The target is an RNA polymerase sigma factor from Bacteroidota, or possibly a single domain of it. Sigma factors direct bacterial RNA polymerase to promoters. The binding site spans a helical surface, where aromatic and charged side chains sit together, and a neighboring loop.

Target sequence: MNEEKLVILLKAHERRAFAHLYDQYGAALYGVILRVVKAPEVAQEVLQDSFVKIWKNMDSYDPAKGSLFTWILQIARNTAIDKIRSKEYKESVLTNPIALNHSDAQKVIRSPVEYTGLESIVENLKPTLREIIDLIYFQGYTHVEAAEALALPLGTVKTRVKIAIRELRKLISN

The starting design is a 68-residue minibinder: QKFRYNFSQLFQQFKLFRQIFPDEFGGLSDDDLRELAQKLLDEHKESDEVVVDTFEELYEKLLELVNQ

Co-folded model of the target and the binder:
């Protein structure tokens, strides 16, 4: 099923199109979310919230502005960042410090999918591309903030983000 | 490419199904979904997890339970 047909069926709220989207992208979105929120159970919750948002807002998706993958990735990332900035999450983190232990949280990477492709794929990016993705997508930096942190021109940051997203999209699509 | 769901993950997934497919599952309370998640786990005696190949397979399992 090509992306154009999938988009049409998703906008028509076809169950099998949603199932296809989830099967194709669920592991990748989970991996992005997990890198932001660190705790697998929180990551699963955020993943479900992300897919609800994608489903309910599919009419807003505009292919002229970017690929389907770029759009759903932004929803998942934004949902994860909103989650870690929420009062409820901050209070949960204060009462459960084990969830903040990076070695324990990183070691206990359990998702409904037997593997996560995105974390492996990010590790295979060239160091300069991985660095940009980590700052902007996993640490919540703006493009301007990333440019300052890396001592790069803003245009270079924007170009590297586009390249990194294209590489990630290729690897997820096989 | 298999999906593995413990109890918490099943409950979350069933809440997703309820929101996405309200005609089939919209009448189910959170407690109903917890009960169905436990029932599905009990049917998978080999582990503390339900293993499916696809999203569609899990949807079909939930639908079957609801229709019992």
């Amino acid at each position: 099923m090509n992306e154009e047909k999938l988009v049409i069926l998703l906008k028509a709220h076809e169950r099998r199109a949603f199932a296809h989207l989830y099967d194709q992208y669920g592991a990748a979105l989970y991996g992005v979310i997990l890198r932001v929120v660190k705790a697998p159970e929180v990551a699963q919750e955020v993943l479900q919230d992300s897919f609800v948002k994608i489903w309910k807002n599919m009419d807003s998706y505009d292919p002229a502005k970017g690929s389907l993958f770029t759009w759903i990735l932004q929803i998942a990332r934004n949902t994860a960042i909103d989650k870690i900035r929420s009062k409820e999450y901050k209070e949960s983190v204060l009462t459960n410090p084990i969830a903040l232990n990076h070695s324990d949280a990183q070691k206990v990477i359990r998702s409904p999918v037997e593997y996560t492709g995105l974390e492996s794929i990010v590790e295979n990016l060239k160091p300069t591309l991985r660095e940009i993705i980590d700052l902007i997508y996993f640490q919540g930096y703006t493009h301007v903030e990333a440019a300052e942190a890396l001592a790069l021109p803003l245009g270079t940051v924007k170009t590297r983000v586009k390249i990194a997203i294209r590489e990630l999209r290729k690897l997820i699509s096989n | 490419q298999k999906f593995r769901y413990n109890f918490s993950q099943l409950f979350q997934q069933f809440k997703l199904f309820r929101q996405i497919f309200p005609d089939e599952f919209g009448g189910l309370s959170d407690d109903d979904l917890r009960e169905l998640a436990q029932k599905l786990l009990d049917e998978h005696k080999e582990s503390d997890e339900v293993v499916v190949d696809t999203f569609e397979e899990l949807y079909e399992k939930l639908l079957e339970l609801v229709n019992q």

Every structure and binding change here is a computational prediction, not an experimental observation. Each variant is made from, and compared with, the best design so far, called the template.

## Variant 1: position 4

The first edit is R to I at position 4, on the binder's strand. R4 makes a backbone hydrogen bond with target P112 and a salt bridge with target E114. With isoleucine, the binder is predicted to bind less readily. No reliable pose emerges, though losing the charge pair is a plausible cause.

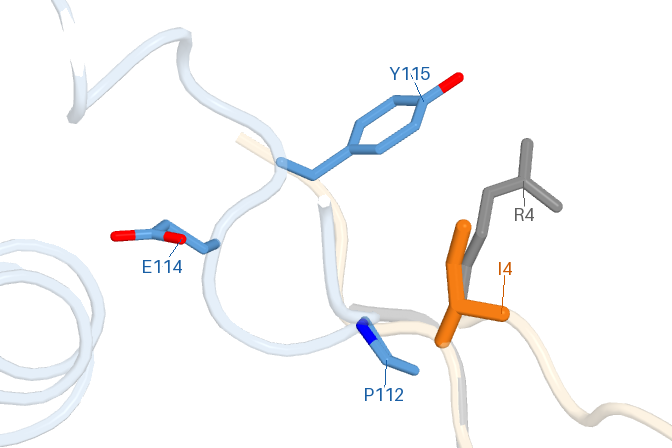
R to I at position 4 beside target P112, E114 and Y115, with the old side chain gray, the new one orange and target residues blue. Here and below, any dashes link polar atoms that lie close in one sampled model; the text goes by what most predictions agree on, which may be fewer bonds.

## Variant 2: positions 2 and 20

This variant pairs K to R at position 2 with I to P at position 20. K2, in a loop, grazes target P112, while I20, in the first helix, rests against target F18 and W55. Given both edits, the model expects greatly diminished binding and cannot place the binder confidently. Proline may distort the helix, but its effect is not isolated.

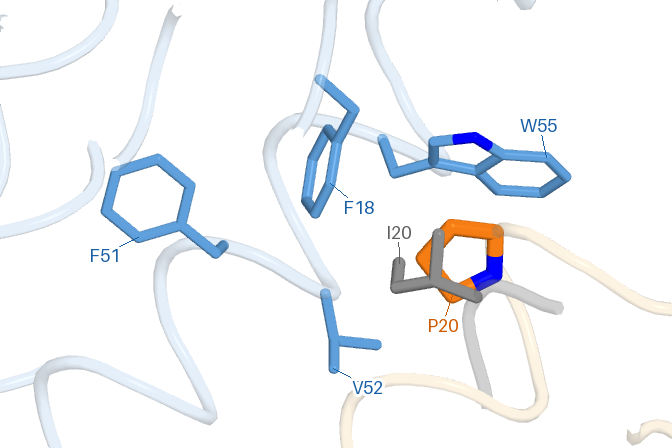
I to P at position 20, near target F18, F51, V52 and W55.

## Variant 3: positions 9 and 20

Next come Q to M at position 9 and I to L at position 20, both in the first helix. Q9 brushes target Q44 and R110 through P112, and I20 meets target F18 and W55. The model says the pair likely weakens binding. The pose is uncertain, and either edit could be responsible.

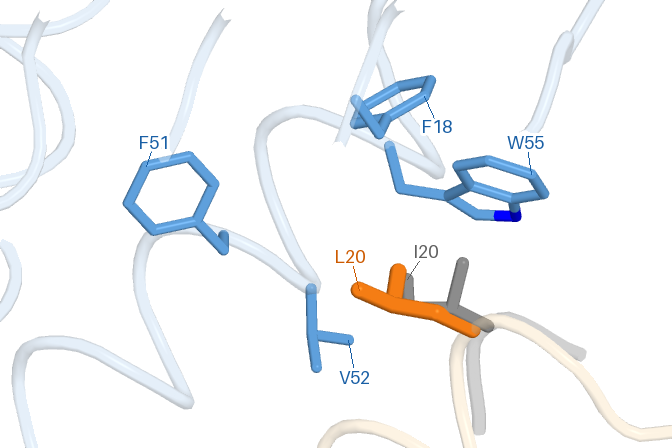
I to L at position 20, near target F18, F51, V52 and W55.

## Variant 4: position 55

The edit is F to A at position 55, in the third helix. F55 lies against target F18, A19 and Y22, and its backbone hydrogen-bonds to target D23. Carrying alanine, the binder is predicted to bind less well. There is no dependable pose, but alanine probably gives up the ring's packing and offers nothing in return.

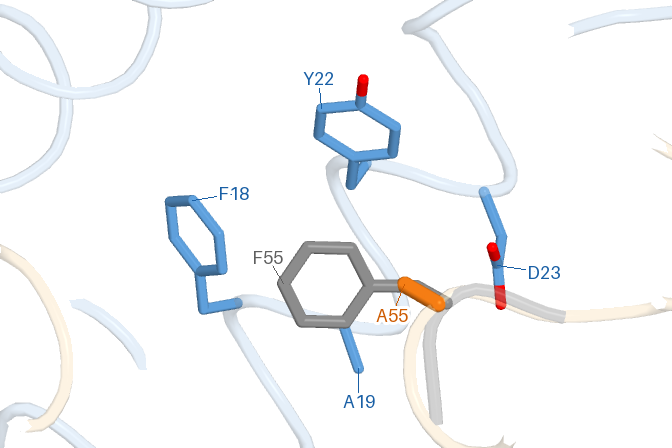
F to A at position 55, overlaid on the template's pose beside target F18, A19, Y22 and D23.

## Variant 5: position 2

K to L at position 2 replaces the lysine that skims target P112. Given leucine, the model expects weaker binding. The binder's placement becomes unclear, and so faint an original contact does not explain the loss.

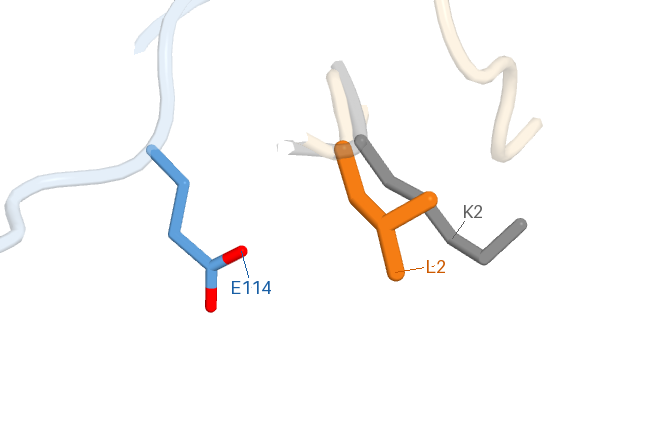
K to L at position 2, with target E114.

## Variant 6: position 59

Y to D at position 59 replaces a third-helix ring that leans on target R15. According to the model, this likely diminishes binding. No trustworthy pose results. Although aspartate could pair with arginine, the broad face of tyrosine may suit this spot better than a short acid.

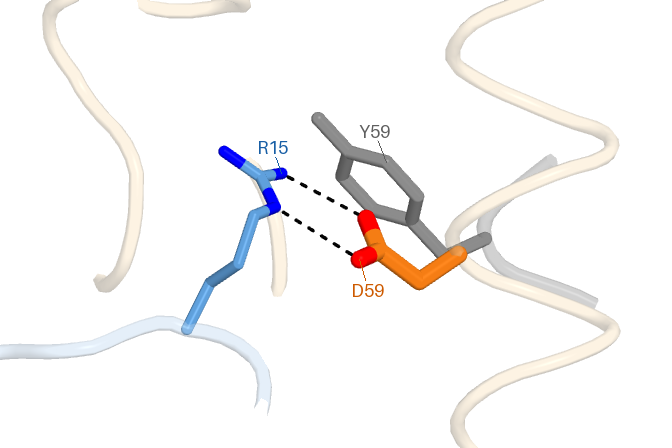
Y to D at position 59, with target R15.

## Variant 7: position 2

K to A at position 2 trims the lysine at the edge of target P112. With alanine, the binder is predicted to engage less readily, and its pose is unresolved. Both neutral replacements fare worse, hinting that charge matters here, though the contacts do not show why.

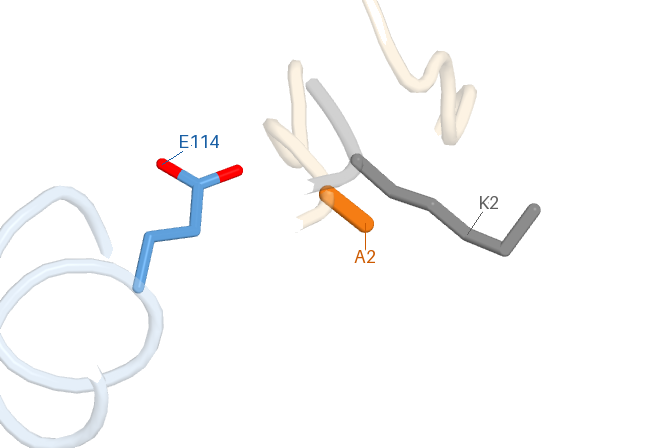
K to A at position 2, with target E114.

## Variant 8: position 19

The edit is Q to R at position 19, where the first helix touches target V52. Given arginine, the model expects greatly improved binding.

R19 keeps that contact and adds a salt bridge to target D49. Arginine seems to suit both neighbors, offering a hydrocarbon stem to the valine and a positive tip to the acid. Elsewhere, a hydrogen bond to target Q48 passes from binder Q13 to the backbone of binder Q12, and binder L16 leaves target F18. This variant replaces the starting design as the template.

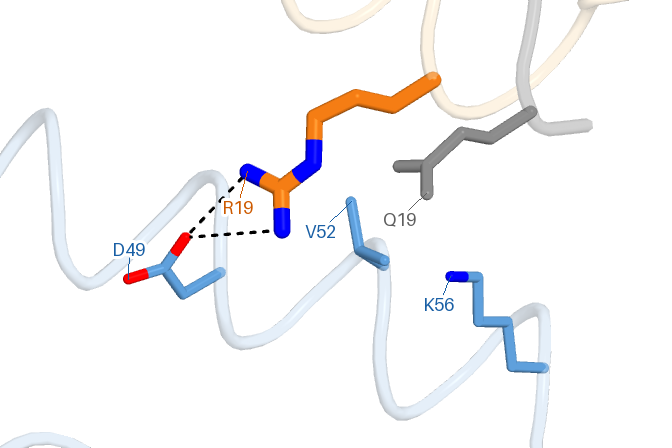
Q to R at position 19, near target D49, V52 and K56.

## Variant 9: positions 9 and 19

Q to M at position 9 comes with R to Q at position 19. In the template, Q9 hydrogen-bonds to the backbone of target R110, and R19 contacts target D49 and V52. The model suggests that these edits reduce binding. M9 settles against target P112, while Q19 retains only target V52. Two polar interactions disappear, and either loss could matter.

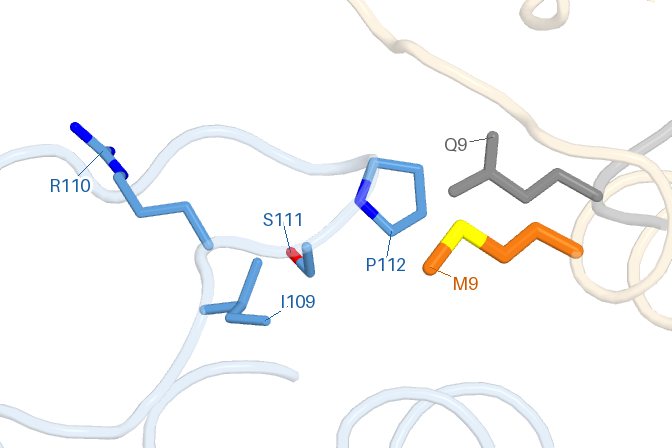
Q to M at position 9, alongside target I109 through P112.

## Variant 10: position 56

E to Q at position 56 neutralizes a third-helix glutamate that forms a salt bridge with target R15. With glutamine, the binder is predicted to bind far less readily. No convincing pose remains. Because the side chains are similar in size, the missing charge is the likely cause.

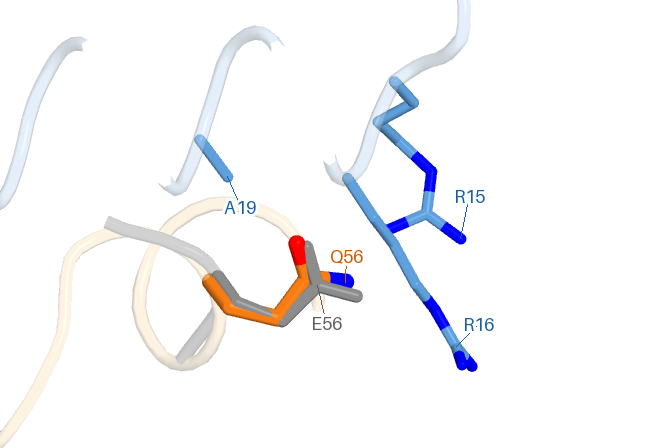
E to Q at position 56, overlaid on the template's pose beside target R15, R16 and A19.

## Variant 11: position 56

E to R at position 56 reverses the charge paired with target R15. Given this edit, the model expects much weaker binding and finds no firm placement. Arginine would face target R15 and R16, probably turning attraction into repulsion.

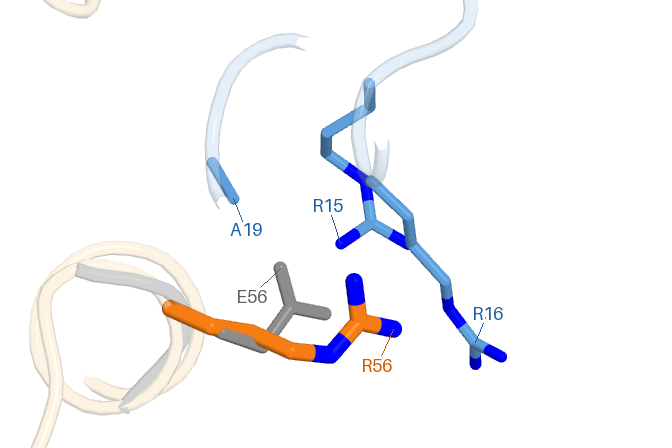
E to R at position 56, overlaid on the template's pose beside target R15, R16 and A19.

## Variant 12: positions 5 and 9

The edits are Y to I at position 5 and Q to Y at position 9. Y5, on the strand, sits against target P112, and Q9 bonds to the backbone of target R110. By the model's account, the pair likely cuts binding sharply.

I5 makes no lasting target contact, while Y9 touches target Q44 and hydrogen-bonds to target Y115. These new contacts apparently cannot replace the original hold on the loop.

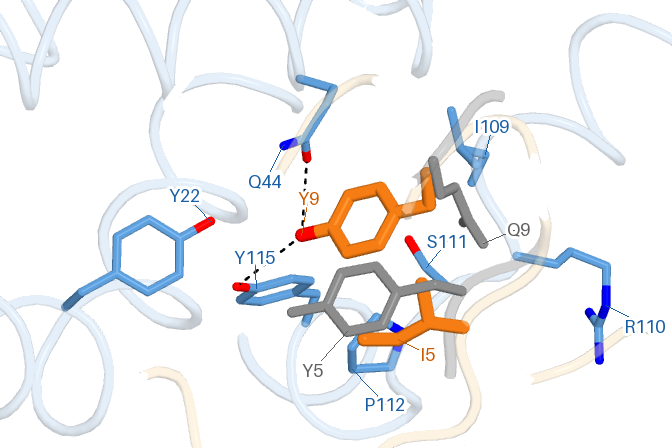
Y to I at position 5 and Q to Y at position 9, near target Q44, R110, P112 and Y115.

## Variant 13: position 20

I to F at position 20 enlarges a side chain nestled among target F18, V52 and W55. With phenylalanine, the binder is predicted to bind much less well. Its pose is uncertain, but the rigid ring may be too bulky for this hydrophobic patch.

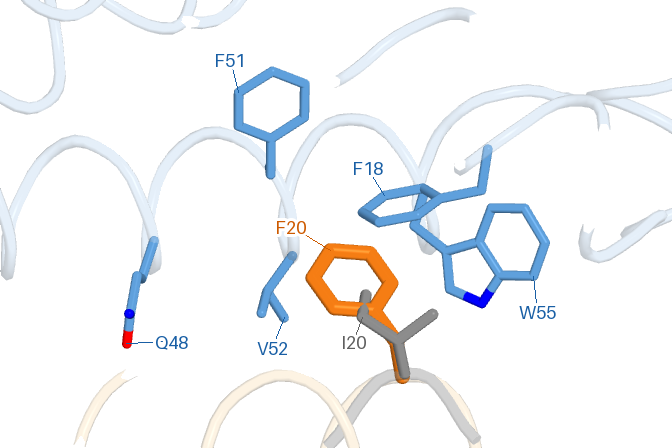
I to F at position 20, overlaid on the template's pose beside target F18, V52 and W55.

## Variant 14: position 20

I to L at position 20, now alone, reshapes the side chain touching target F18, V52 and W55. Given leucine, the model expects improved binding.

L20 keeps all three contacts and adds a backbone hydrogen bond to target W55. Binder F21 also reaches that tryptophan and binder T54 meets target D23, while binder L16 loses target Y22. Branching farther from the backbone may let the helix seat more comfortably. The loss in variant 3 may therefore reflect its methionine or its lack of binder R19. L20 joins R19 in the template.

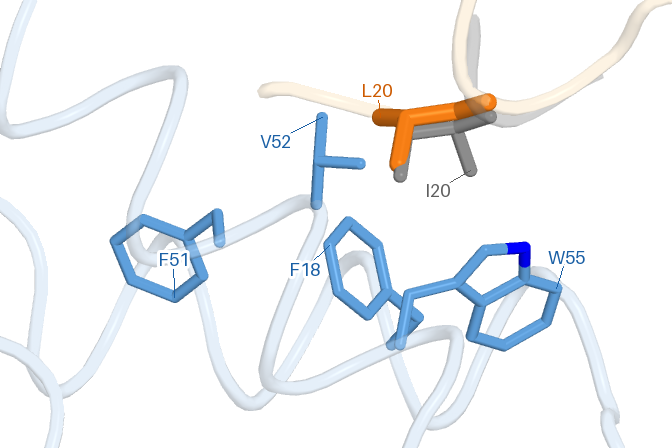
I to L at position 20, among target F18, F51, V52 and W55.

## Variant 15: positions 3 and 55

F to M at position 3 accompanies F to T at position 55. F3, on the strand, contacts target Y22, D23 and V113, while F55 covers target F18, A19 and Y22. The model indicates that binding likely stays about the same.

M3 only grazes target D23. T55 touches target A19, keeps the backbone hydrogen bond to target D23 and adds another through its side chain. Binder L16 regains target Y22. The extra bond, which alanine cannot make, may help offset lost packing. Neither edit is kept.

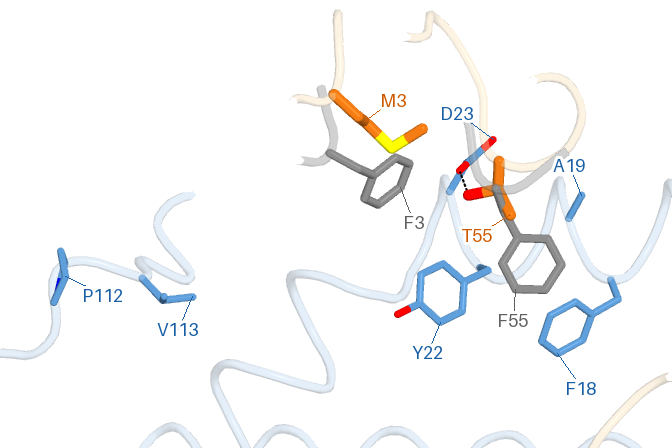
F to M at position 3 and F to T at position 55, near target F18, A19, Y22, D23 and V113.

## Variant 16: positions 3 and 12

This variant combines F to Y at position 3 with Q to N at position 12. F3 lies against target Y22, D23 and V113, and Q12, in the first helix, brushes target Q48. With both edits, the binder is predicted to bind more readily.

Y3 preserves the ring's contacts and adds a hydrogen bond to target D23, which binder T54 no longer packs against. N12 remains marginal. The new hydroxyl is a plausible explanation, although the edits are not tested separately. Both enter the template.

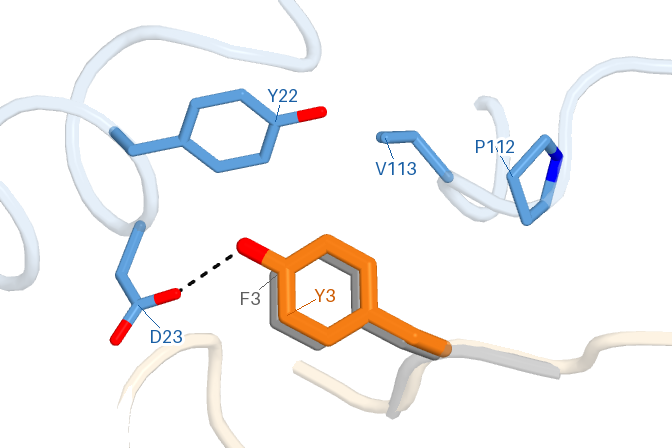
F to Y at position 3, near target Y22, D23, P112 and V113.

## Variant 17: position 54

T to S at position 54 removes a methyl group from a loop residue that scarcely reaches target D23. Given serine, the model expects essentially unaltered binding. S54 is just as peripheral, and a new salt bridge between binder E49 and target R110 brings no evident benefit. The template keeps threonine.

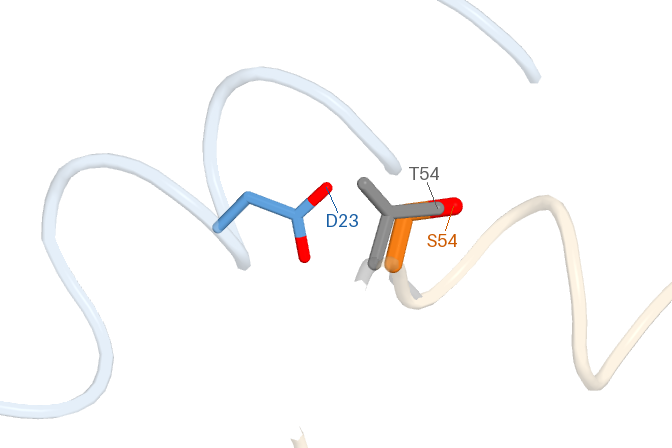
T to S at position 54, with target D23.

## The best design

Variant 16 is the best overall, with predicted binding far better than the starting design's and a confidently modelled interface. It carries Y3, N12, R19 and L20.

Final sequence: QKYRYNFSQLFNQFKLFRRLFPDEFGGLSDDDLRELAQKLLDEHKESDEVVVDTFEELYEKLLELVNQ

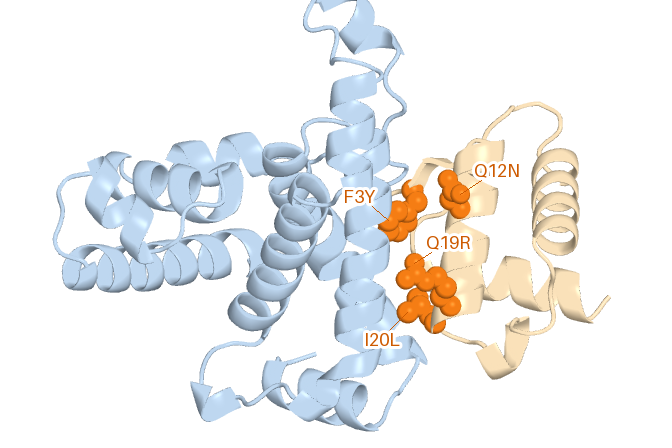
The final complex, with the target pale blue, the binder pale orange and side chains that differ from the start as orange spheres.

## What this target wants

The predictions favor matched charges flanking a hydrophobic patch. On the binder, that means arginine at 19 for target D49 and glutamate at 56 for target R15 and R16, with tyrosine at 59 also against target R15. Between them, leucine is the best option tried at 20 for target F18, V52 and W55.

Along the target's loop, the model favors keeping binder R4 and Y5 against target P112, and binder Q9 bonded to the backbone of target R110. Around target Y22 and D23, it favors packing combined with hydrogen bonding, as binder Y3 and F55 supply, though methionine and threonine together can stand in for phenylalanines at those positions.

The predictions argue against neutralizing or reversing the charge at binder position 56, placing phenylalanine or probably proline at 20, and using alanine at 55 or aspartate at 59. They also disfavor swapping the binder's positive K2 or R4 for nonpolar side chains.